Nanobody design against a nucleotide modification associated domain-containing protein

The target was a nucleotide modification associated domain-containing protein from Bacillota.

Target sequence: MMKNNNKFDRHKQLCEELNEVYKAKNIAYGDSFGKTFQELGVISAVTRMYDKFNRIKALSTGAENKVMDESLKDTFKDMANYCLMTLIELEIQEQRGSEDVE

Starting nanobody, numbered sequentially along the chain: QVQLVESGGGLVQAGGSLRLSCAASGFTEVVWRMEWYRQAPGKEREGVASIFTSGHGTRYADSVKGRFTISRDNAKNTVYLQMNSLKPEDTAVYYCNVKAFGPGDSSYNYWGQGTQVTVSA

Folding the sequences together gives this model.
Amino acid sequence: MMKNNNKFDRHKQLCEELNEVYKAKNIAYGDSFGKTFQELGVISAVTRMYDKFNRIKALSTGAENKVMDESLKDTFKDMANYCLMTLIELEIQEQRGSEDVE
Amino acid sequence: QVQLVESGGGLVQAGGSLRLSCAASGFTEVVWRMEWYRQAPGKEREGVASIFTSGHGTRYADSVKGRFTISRDNAKNTVYLQMNSLKPEDTAVYYCNVKAFGPGDSSYNYWGQGTQVTVSA
């Protein structure tokens, strides 16, 4: 079998993991991301992603070696979820805009 | 004071069964994933089974599929490993691992001290 089939399965598994992480955090801490997005718009999401991007840069340049692989993976998962959460908020924004009556 | 307490290990004949437990307590963090690992003498630690705290998304090493079952008790924050049809190759120290979140984006990995499982031929 070609390695691409294993990558399709791993991609699906990672999506499931991202959803479980998102649900656990939302249940424990509420939807602060959505609240700040509704108040400040997309720049609030960009700011959170910029912080994660800077951490990815530091970890990938060898700034810390001892837990680099696991810490880097966790940071990428955080970034991926911020992207998905941003898409959710943009869809909500579009629905509210299309429902407005002028 | 986070504590992970494994129990249920011991000596068993091939073909037998054991049930491991890992009681997790003292967390101020939110536990989201619980896992079992094992390490045989002279070998590297390997993953055995994994479960999300939602109760979904179980995963198993190929060597234990169909023989081992991971489960958890949501009310007690306890994870179990039911080990059936045990083989001498399953002999190892079995470790509990818990993944948790603190406030904000902090992530934590906690390990138990391990419990010995010995499977005689």

Every structure and every effect on binding described here was predicted by computation, and none was measured.

Round 1. Phe52Leu+Ser107Glu scored below the starting design. In the binder's CDR2, Phe52 had rested against the target's Glu17 and Glu20, while Ser107 in CDR3 only grazed target Asp74. The variant had no reliable pose. Losing the ring or bringing an acid near Asp74 could each have been responsible.

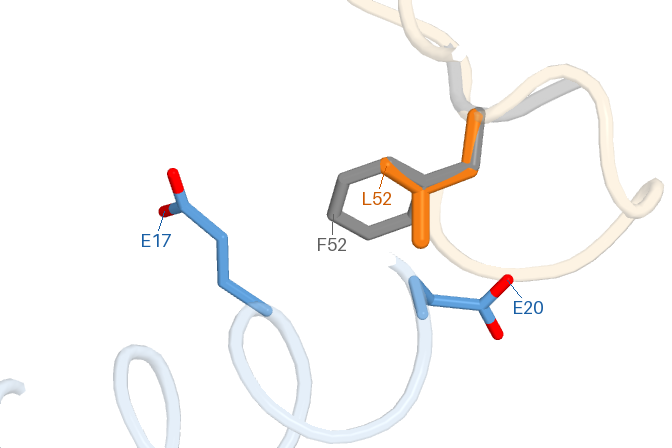
Phe52Leu overlaid on the earlier pose beside target Glu17 and Glu20, with the old side chain gray, the new one orange and target residues blue. The close-ups each come from a single predicted structure, whose polar contacts are dashed; the discussion ignores those that don't recur across predictions.

Round 2. Thr53Pro gave a predicted loss. Binder Thr53 had made no consistent target contact, so lost contacts did not explain why the variant could not be placed with confidence. Proline may have distorted CDR2 between Phe52 and Ser54, both of which touched the target.

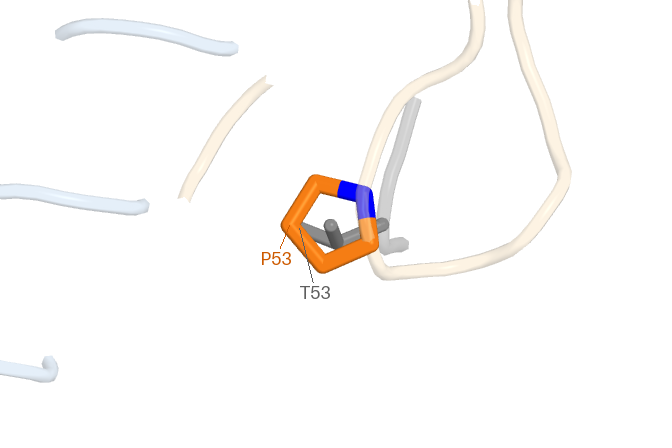
Thr53Pro, with no target residue near enough to be drawn.

Round 3. Phe52Val+Ser107Tyr was expected to reduce affinity, and its binding mode was uncertain. As in round 1, a smaller aliphatic side chain replaced the ring lying on target Glu17 and Glu20. This suggested a need for the ring, although binder position 107 had changed both times too.

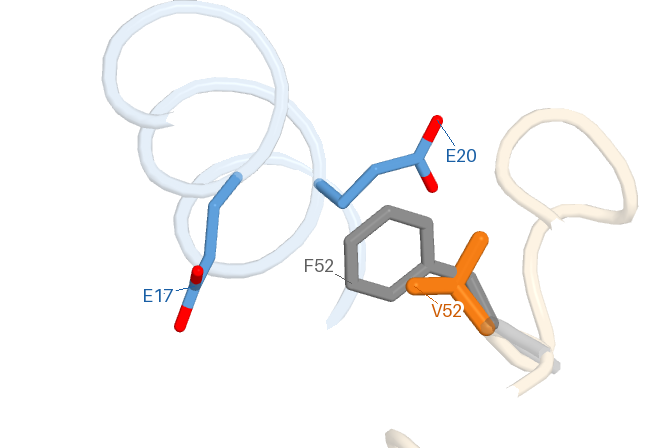
Phe52Val overlaid on the earlier pose, with target Glu17 and Glu20.

Round 4. Ser107Arg brought a predicted gain and became the current lead. Where serine had hardly reached target Asp74, the binder's arginine packed against it and formed salt bridges with both Asp74 and Asp78. A long, positively charged side chain evidently suited this acidic patch.

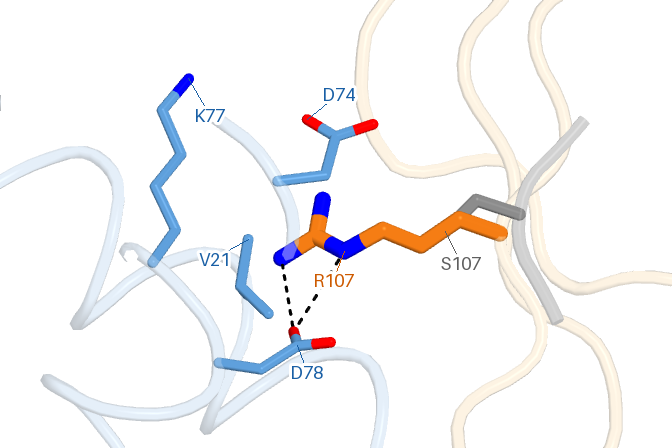
Ser107Arg with target Val21, Asp74, Lys77 and Asp78.

Round 5. Phe52Tyr+Pro103Asn scored level with the current lead and was not kept. Binder Tyr52 lay on target Glu17 and Glu20 as phenylalanine had, and Asn103 in CDR3 packed against target Tyr29, which proline had only brushed. The closer contact brought no net benefit.

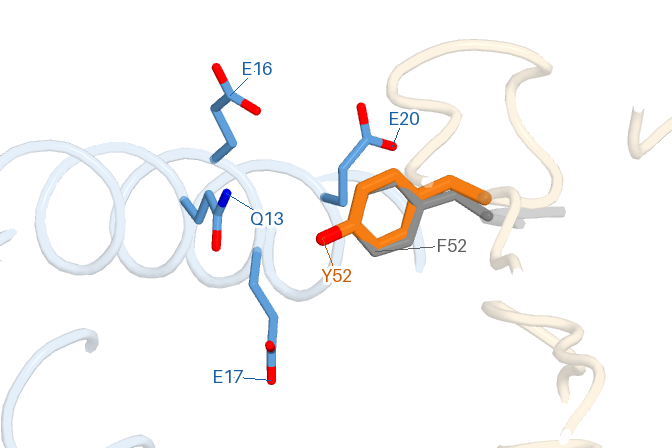
Phe52Tyr with target Gln13, Glu16, Glu17 and Glu20.

Round 6. Val30Pro+Arg107Gln produced a large predicted loss, with no dependable pose. Binder Val30 in CDR1 had packed on target Ala28 and Tyr29, and proline may have bent the loop there. Glutamine also lacked the charge with which Arg107 had paired with target Asp74 and Asp78. The two effects could not be separated.

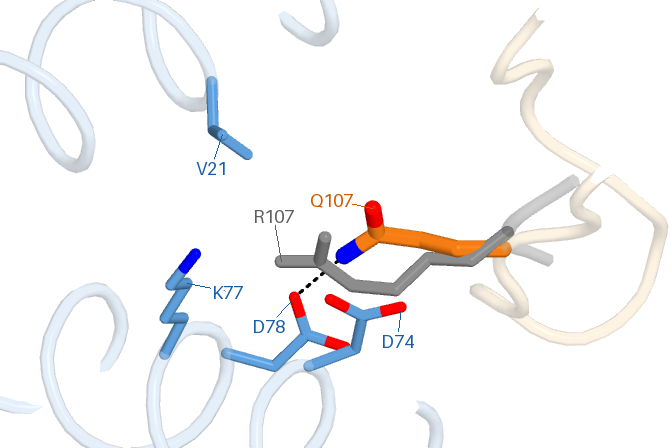
Arg107Gln with target Val21, Asp74, Lys77 and Asp78.

Round 7. Phe52Val+Asp105Ser scored far below the current lead. Binder Asp105 in CDR3 had formed salt bridges with target Lys25 and Lys52 and a hydrogen bond with Tyr82, a network that short, neutral serine was unlikely to maintain. The ring at binder position 52 was also gone, and again no trustworthy pose emerged.

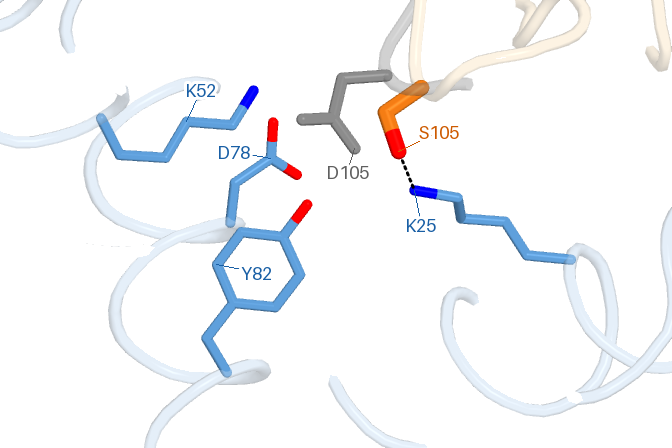
Asp105Ser with target Lys25, Lys52, Asp78 and Tyr82.

Round 8. Asp105Asn+Arg107Tyr was expected to reduce affinity. Binder Asn105 only skimmed the target residues that aspartate had held. Tyr107 packed on target Lys25, Asp74 and Asp78 and hydrogen-bonded to Lys25 and Asp78, but the salt bridges at both changed positions were gone. Elsewhere, binder Arg59 gained a salt bridge to target Glu17, Phe101 moved from Val21 to Ala24, and Val30 left Tyr29. The new contacts apparently did not make up for the lost ones.

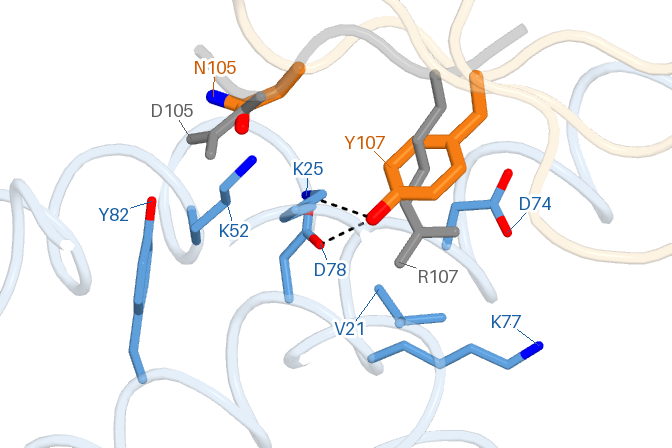
Asp105Asn+Arg107Tyr with target Val21, Lys25, Lys52, Asp74, Lys77, Asp78 and Tyr82.

Round 9. Phe101Trp alone caused a large predicted loss. Binder Phe101 in CDR3 had packed on target Val21 and Lys25, with its backbone hydrogen-bonded to Tyr29. The variant could not be positioned reliably, which suggested that the larger indole did not fit against this helix.

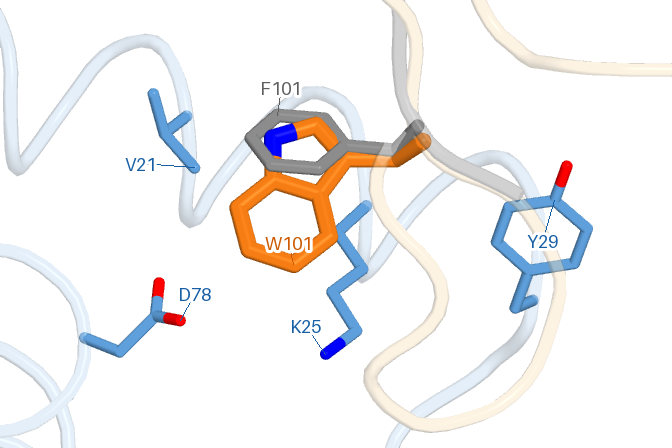
Phe101Trp with target Val21, Lys25, Tyr29 and Asp78.

Round 10. Glu29Met+Ser54Thr scored below the current lead. Binder position 29 in CDR1 stayed at the fringe of target Tyr29. Thr54 kept serine's hydrogen bond to target Glu20 and added packing on Ala24, but the pose shifted and binder Arg59 lost its hydrogen bond to target Gln13. The extra methyl may have nudged the binder, though the methionine could not be ruled out.

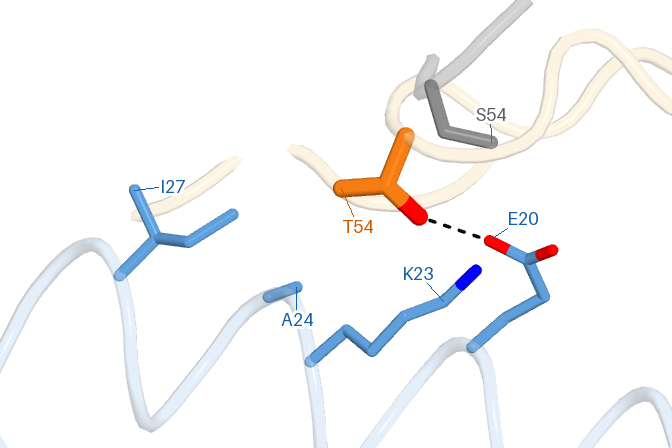
Ser54Thr with target Glu20, Lys23, Ala24 and Ile27.

Round 11. Phe101Ile+Asp105Asn was expected to enhance affinity and became the current lead. Binder Ile101 gave up contact with target Val21 but kept the packing on Lys25 and the backbone bond to Tyr29. Asn105 exchanged aspartate's salt bridges for a hydrogen bond to target Lys25, retained the bond to Tyr82 and packed on Asp78. Binder Val30 gained a backbone bond to Tyr29, while Arg107 lost its salt bridge to Asp74. A neutral amide may have sat more comfortably than an acid beside Asp78, but neither change was tested alone.

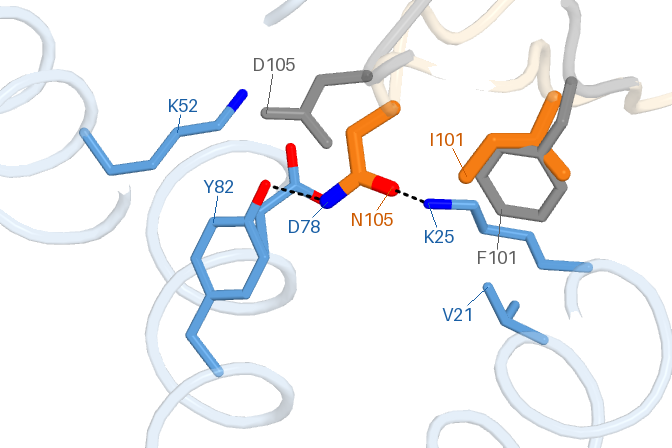
Phe101Ile+Asp105Asn with target Val21, Lys25, Lys52, Asp78 and Tyr82.

Round 12. Ile101Thr led to a predicted loss. Binder Thr101 preserved the contacts with target Lys25 and Tyr29 and even added Val21, so the contacts alone did not explain the result. A hydroxyl was plausibly a poorer match than isoleucine's hydrocarbon for valine and the aliphatic stem of lysine.

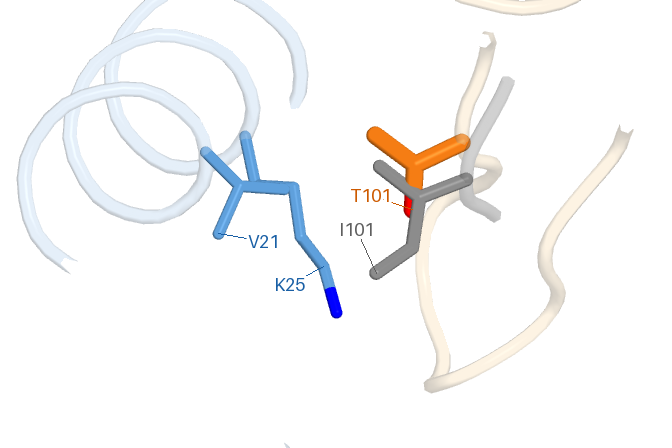
Ile101Thr with target Val21 and Lys25.

Round 13. Phe52Tyr+Pro103Asn scored above the current lead and replaced it. Binder Tyr52 again stayed on target Glu17 and Glu20. Asn103 kept the packing that proline now had on target Tyr29 and added a backbone hydrogen bond to Lys25, while binder Arg59 moved away from the like charge of target Arg10. The same pair had made no difference in round 5, so its value seemed to depend on the CDR3 changes from round 11.

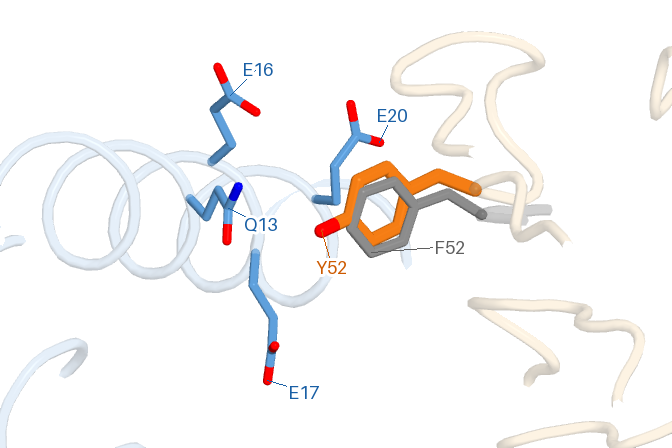
Phe52Tyr with target Gln13, Glu16, Glu17 and Glu20.

Round 14. Asn103Val+Asn105Ile was expected to reduce affinity sharply. Binder Val103 still packed on target Tyr29 but lost the backbone bond to Lys25, and Gly104 made one instead. Ile105 touched target Lys52 in place of asparagine's contacts with Lys25 and Asp78, and binder Arg59 again approached target Arg10. Hydrophobic side chains probably suited these charged surroundings poorly.

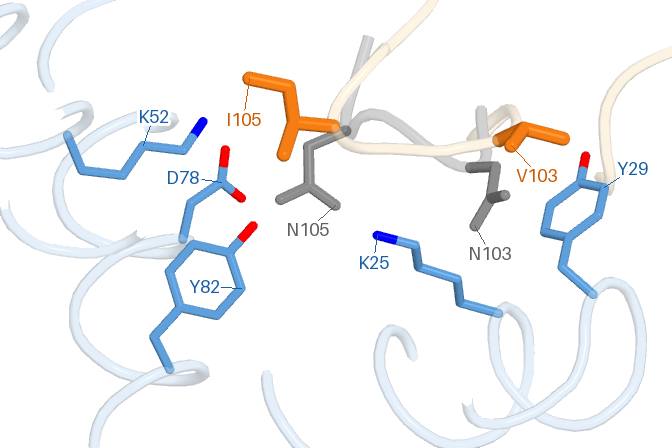
Asn103Val+Asn105Ile with target Lys25, Tyr29, Lys52, Asp78 and Tyr82.

Round 15. Asn105Asp+Arg107Glu scored far below the current lead. Binder Asp105 regained a salt bridge to target Lys25 and a hydrogen bond to Tyr82, but Glu107 put a negative charge beside target Asp78, where arginine had formed a salt bridge. Binder Ile101 also lost its packing on Lys25, and Asn103 its backbone bond. Repulsion at 107 was the likelier cause, since earlier leads had tolerated Asp105.

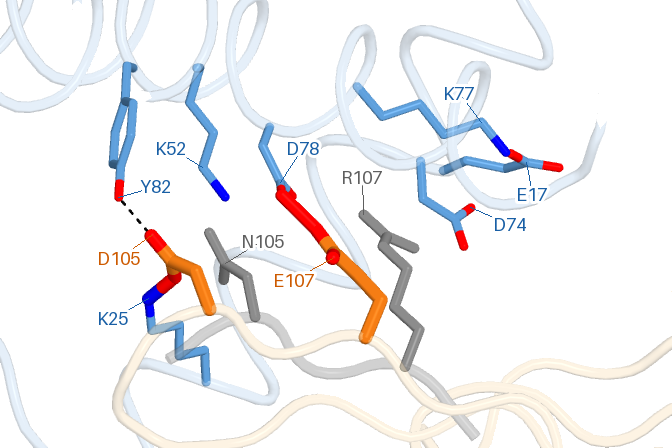
Asn105Asp+Arg107Glu with target Glu17, Lys25, Lys52, Asp74, Lys77, Asp78 and Tyr82.

Round 16. Ser54Asn+Arg107Tyr gave a large predicted loss and no credible pose. The changes replaced the binder's hydrogen-bond partner for target Glu20 and its salt-bridge partner for Asp78. Tyr107 had allowed a pose in round 8, which cast some suspicion on the larger residue at 54, although the rest of the binder had changed since.

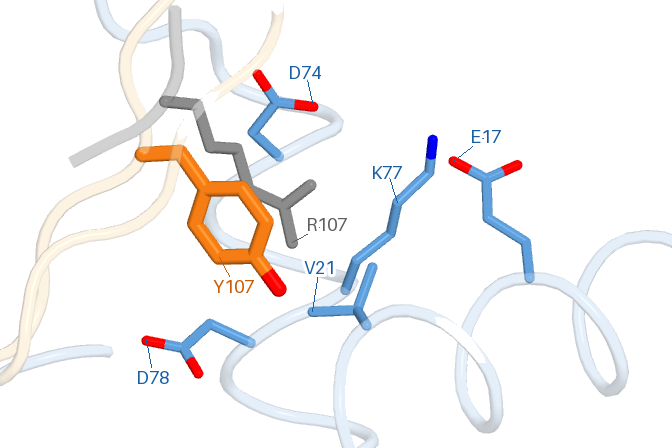
Arg107Tyr with target Glu17, Val21, Asp74, Lys77 and Asp78.

Round 17. Gly102Asp left predicted affinity essentially unchanged and was not carried forward. Like glycine, the binder's aspartate made only glancing contact with target Lys25 and Tyr29. Binder Val30 gained packing on Lys25 and Arg107 a hydrogen bond to the backbone of target Asp74, while Arg59 lost its salt bridge to target Glu16 and neared Arg10. These shifts may have cancelled out.

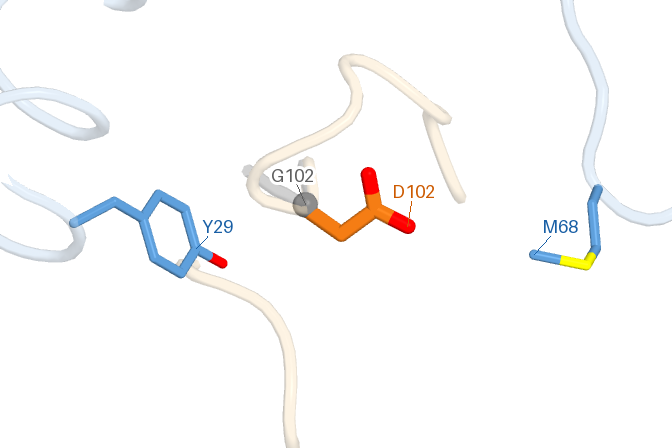
Gly102Asp with target Tyr29 and Met68.

Round 18. Ile101Trp+Gly102Met scored far below the current lead, and the binder's placement was unresolved. Tryptophan replaced the isoleucine that had packed on target Lys25, and methionine added bulk where glycine had scarcely touched the target. Round 9 suggested that tryptophan could account for the loss, leaving methionine's effect unknown.

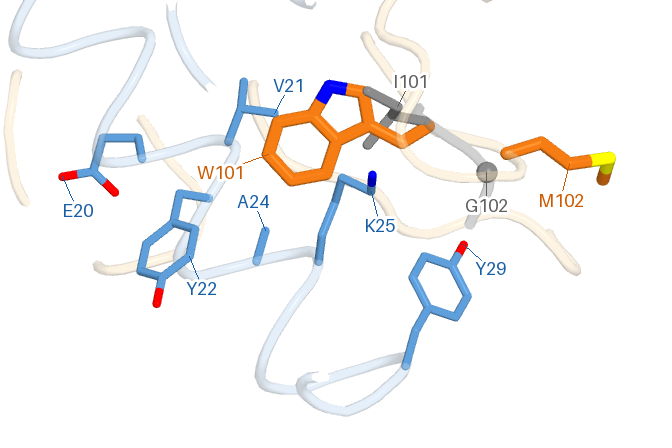
Ile101Trp+Gly102Met overlaid on the earlier pose, with target Glu20, Val21, Tyr22, Ala24, Lys25 and Tyr29.

The best design was the lead from round 13, carrying Phe52Tyr+Phe101Ile+Pro103Asn+Asp105Asn+Ser107Arg. It scored far above the start, and its interface was predicted with moderate confidence.

Final sequence: QVQLVESGGGLVQAGGSLRLSCAASGFTEVVWRMEWYRQAPGKEREGVASIYTSGHGTRYADSVKGRFTISRDNAKNTVYLQMNSLKPEDTAVYYCNVKAIGNGNSRYNYWGQGTQVTVSA

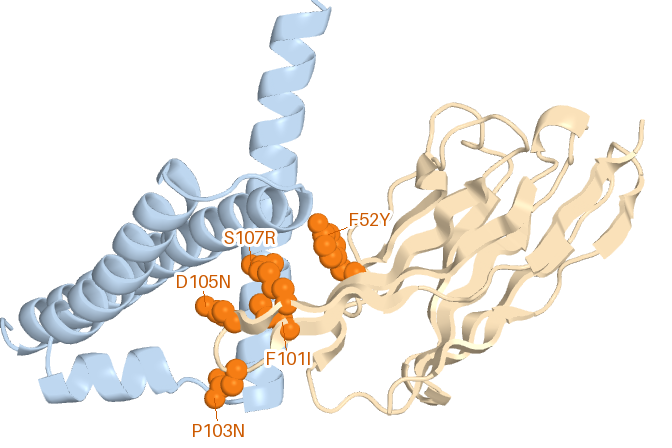
The whole final complex, with the target pale blue, the binder pale orange and the side chains that differ from the start as orange spheres.

The predictions favored a binder that met the target's helical, highly charged surface with complementary charges and moderately sized side chains. At target Asp74 and Asp78 they favored arginine at binder position 107, the only gain traced to a single change. Around target Lys25 and Tyr29 they favored a medium-sized hydrophobe at 101 and asparagines at 103 and 105, although each arrived as part of a pair. Along target Glu17 and Glu20 they favored an aromatic ring at binder 52 and a small hydrogen-bonding serine at 54.

The rest of the modelled interface came from binder Val30 on target Ala24, Ala28 and Tyr29, Trp32 on Glu17 and Val21, Arg33 paired with Glu17, and Arg59 on Gln13 and paired with Glu16. The last three binder residues were never varied.

The clearest changes to avoid, each a predicted loss on its own, were tryptophan or threonine at binder 101 and proline at 53. Evidence from paired changes also weighed against an acidic or neutral replacement for Arg107, leucine or valine at 52, larger residues at 54, proline at 30, serine at 105, and aliphatic side chains at 103 and 105.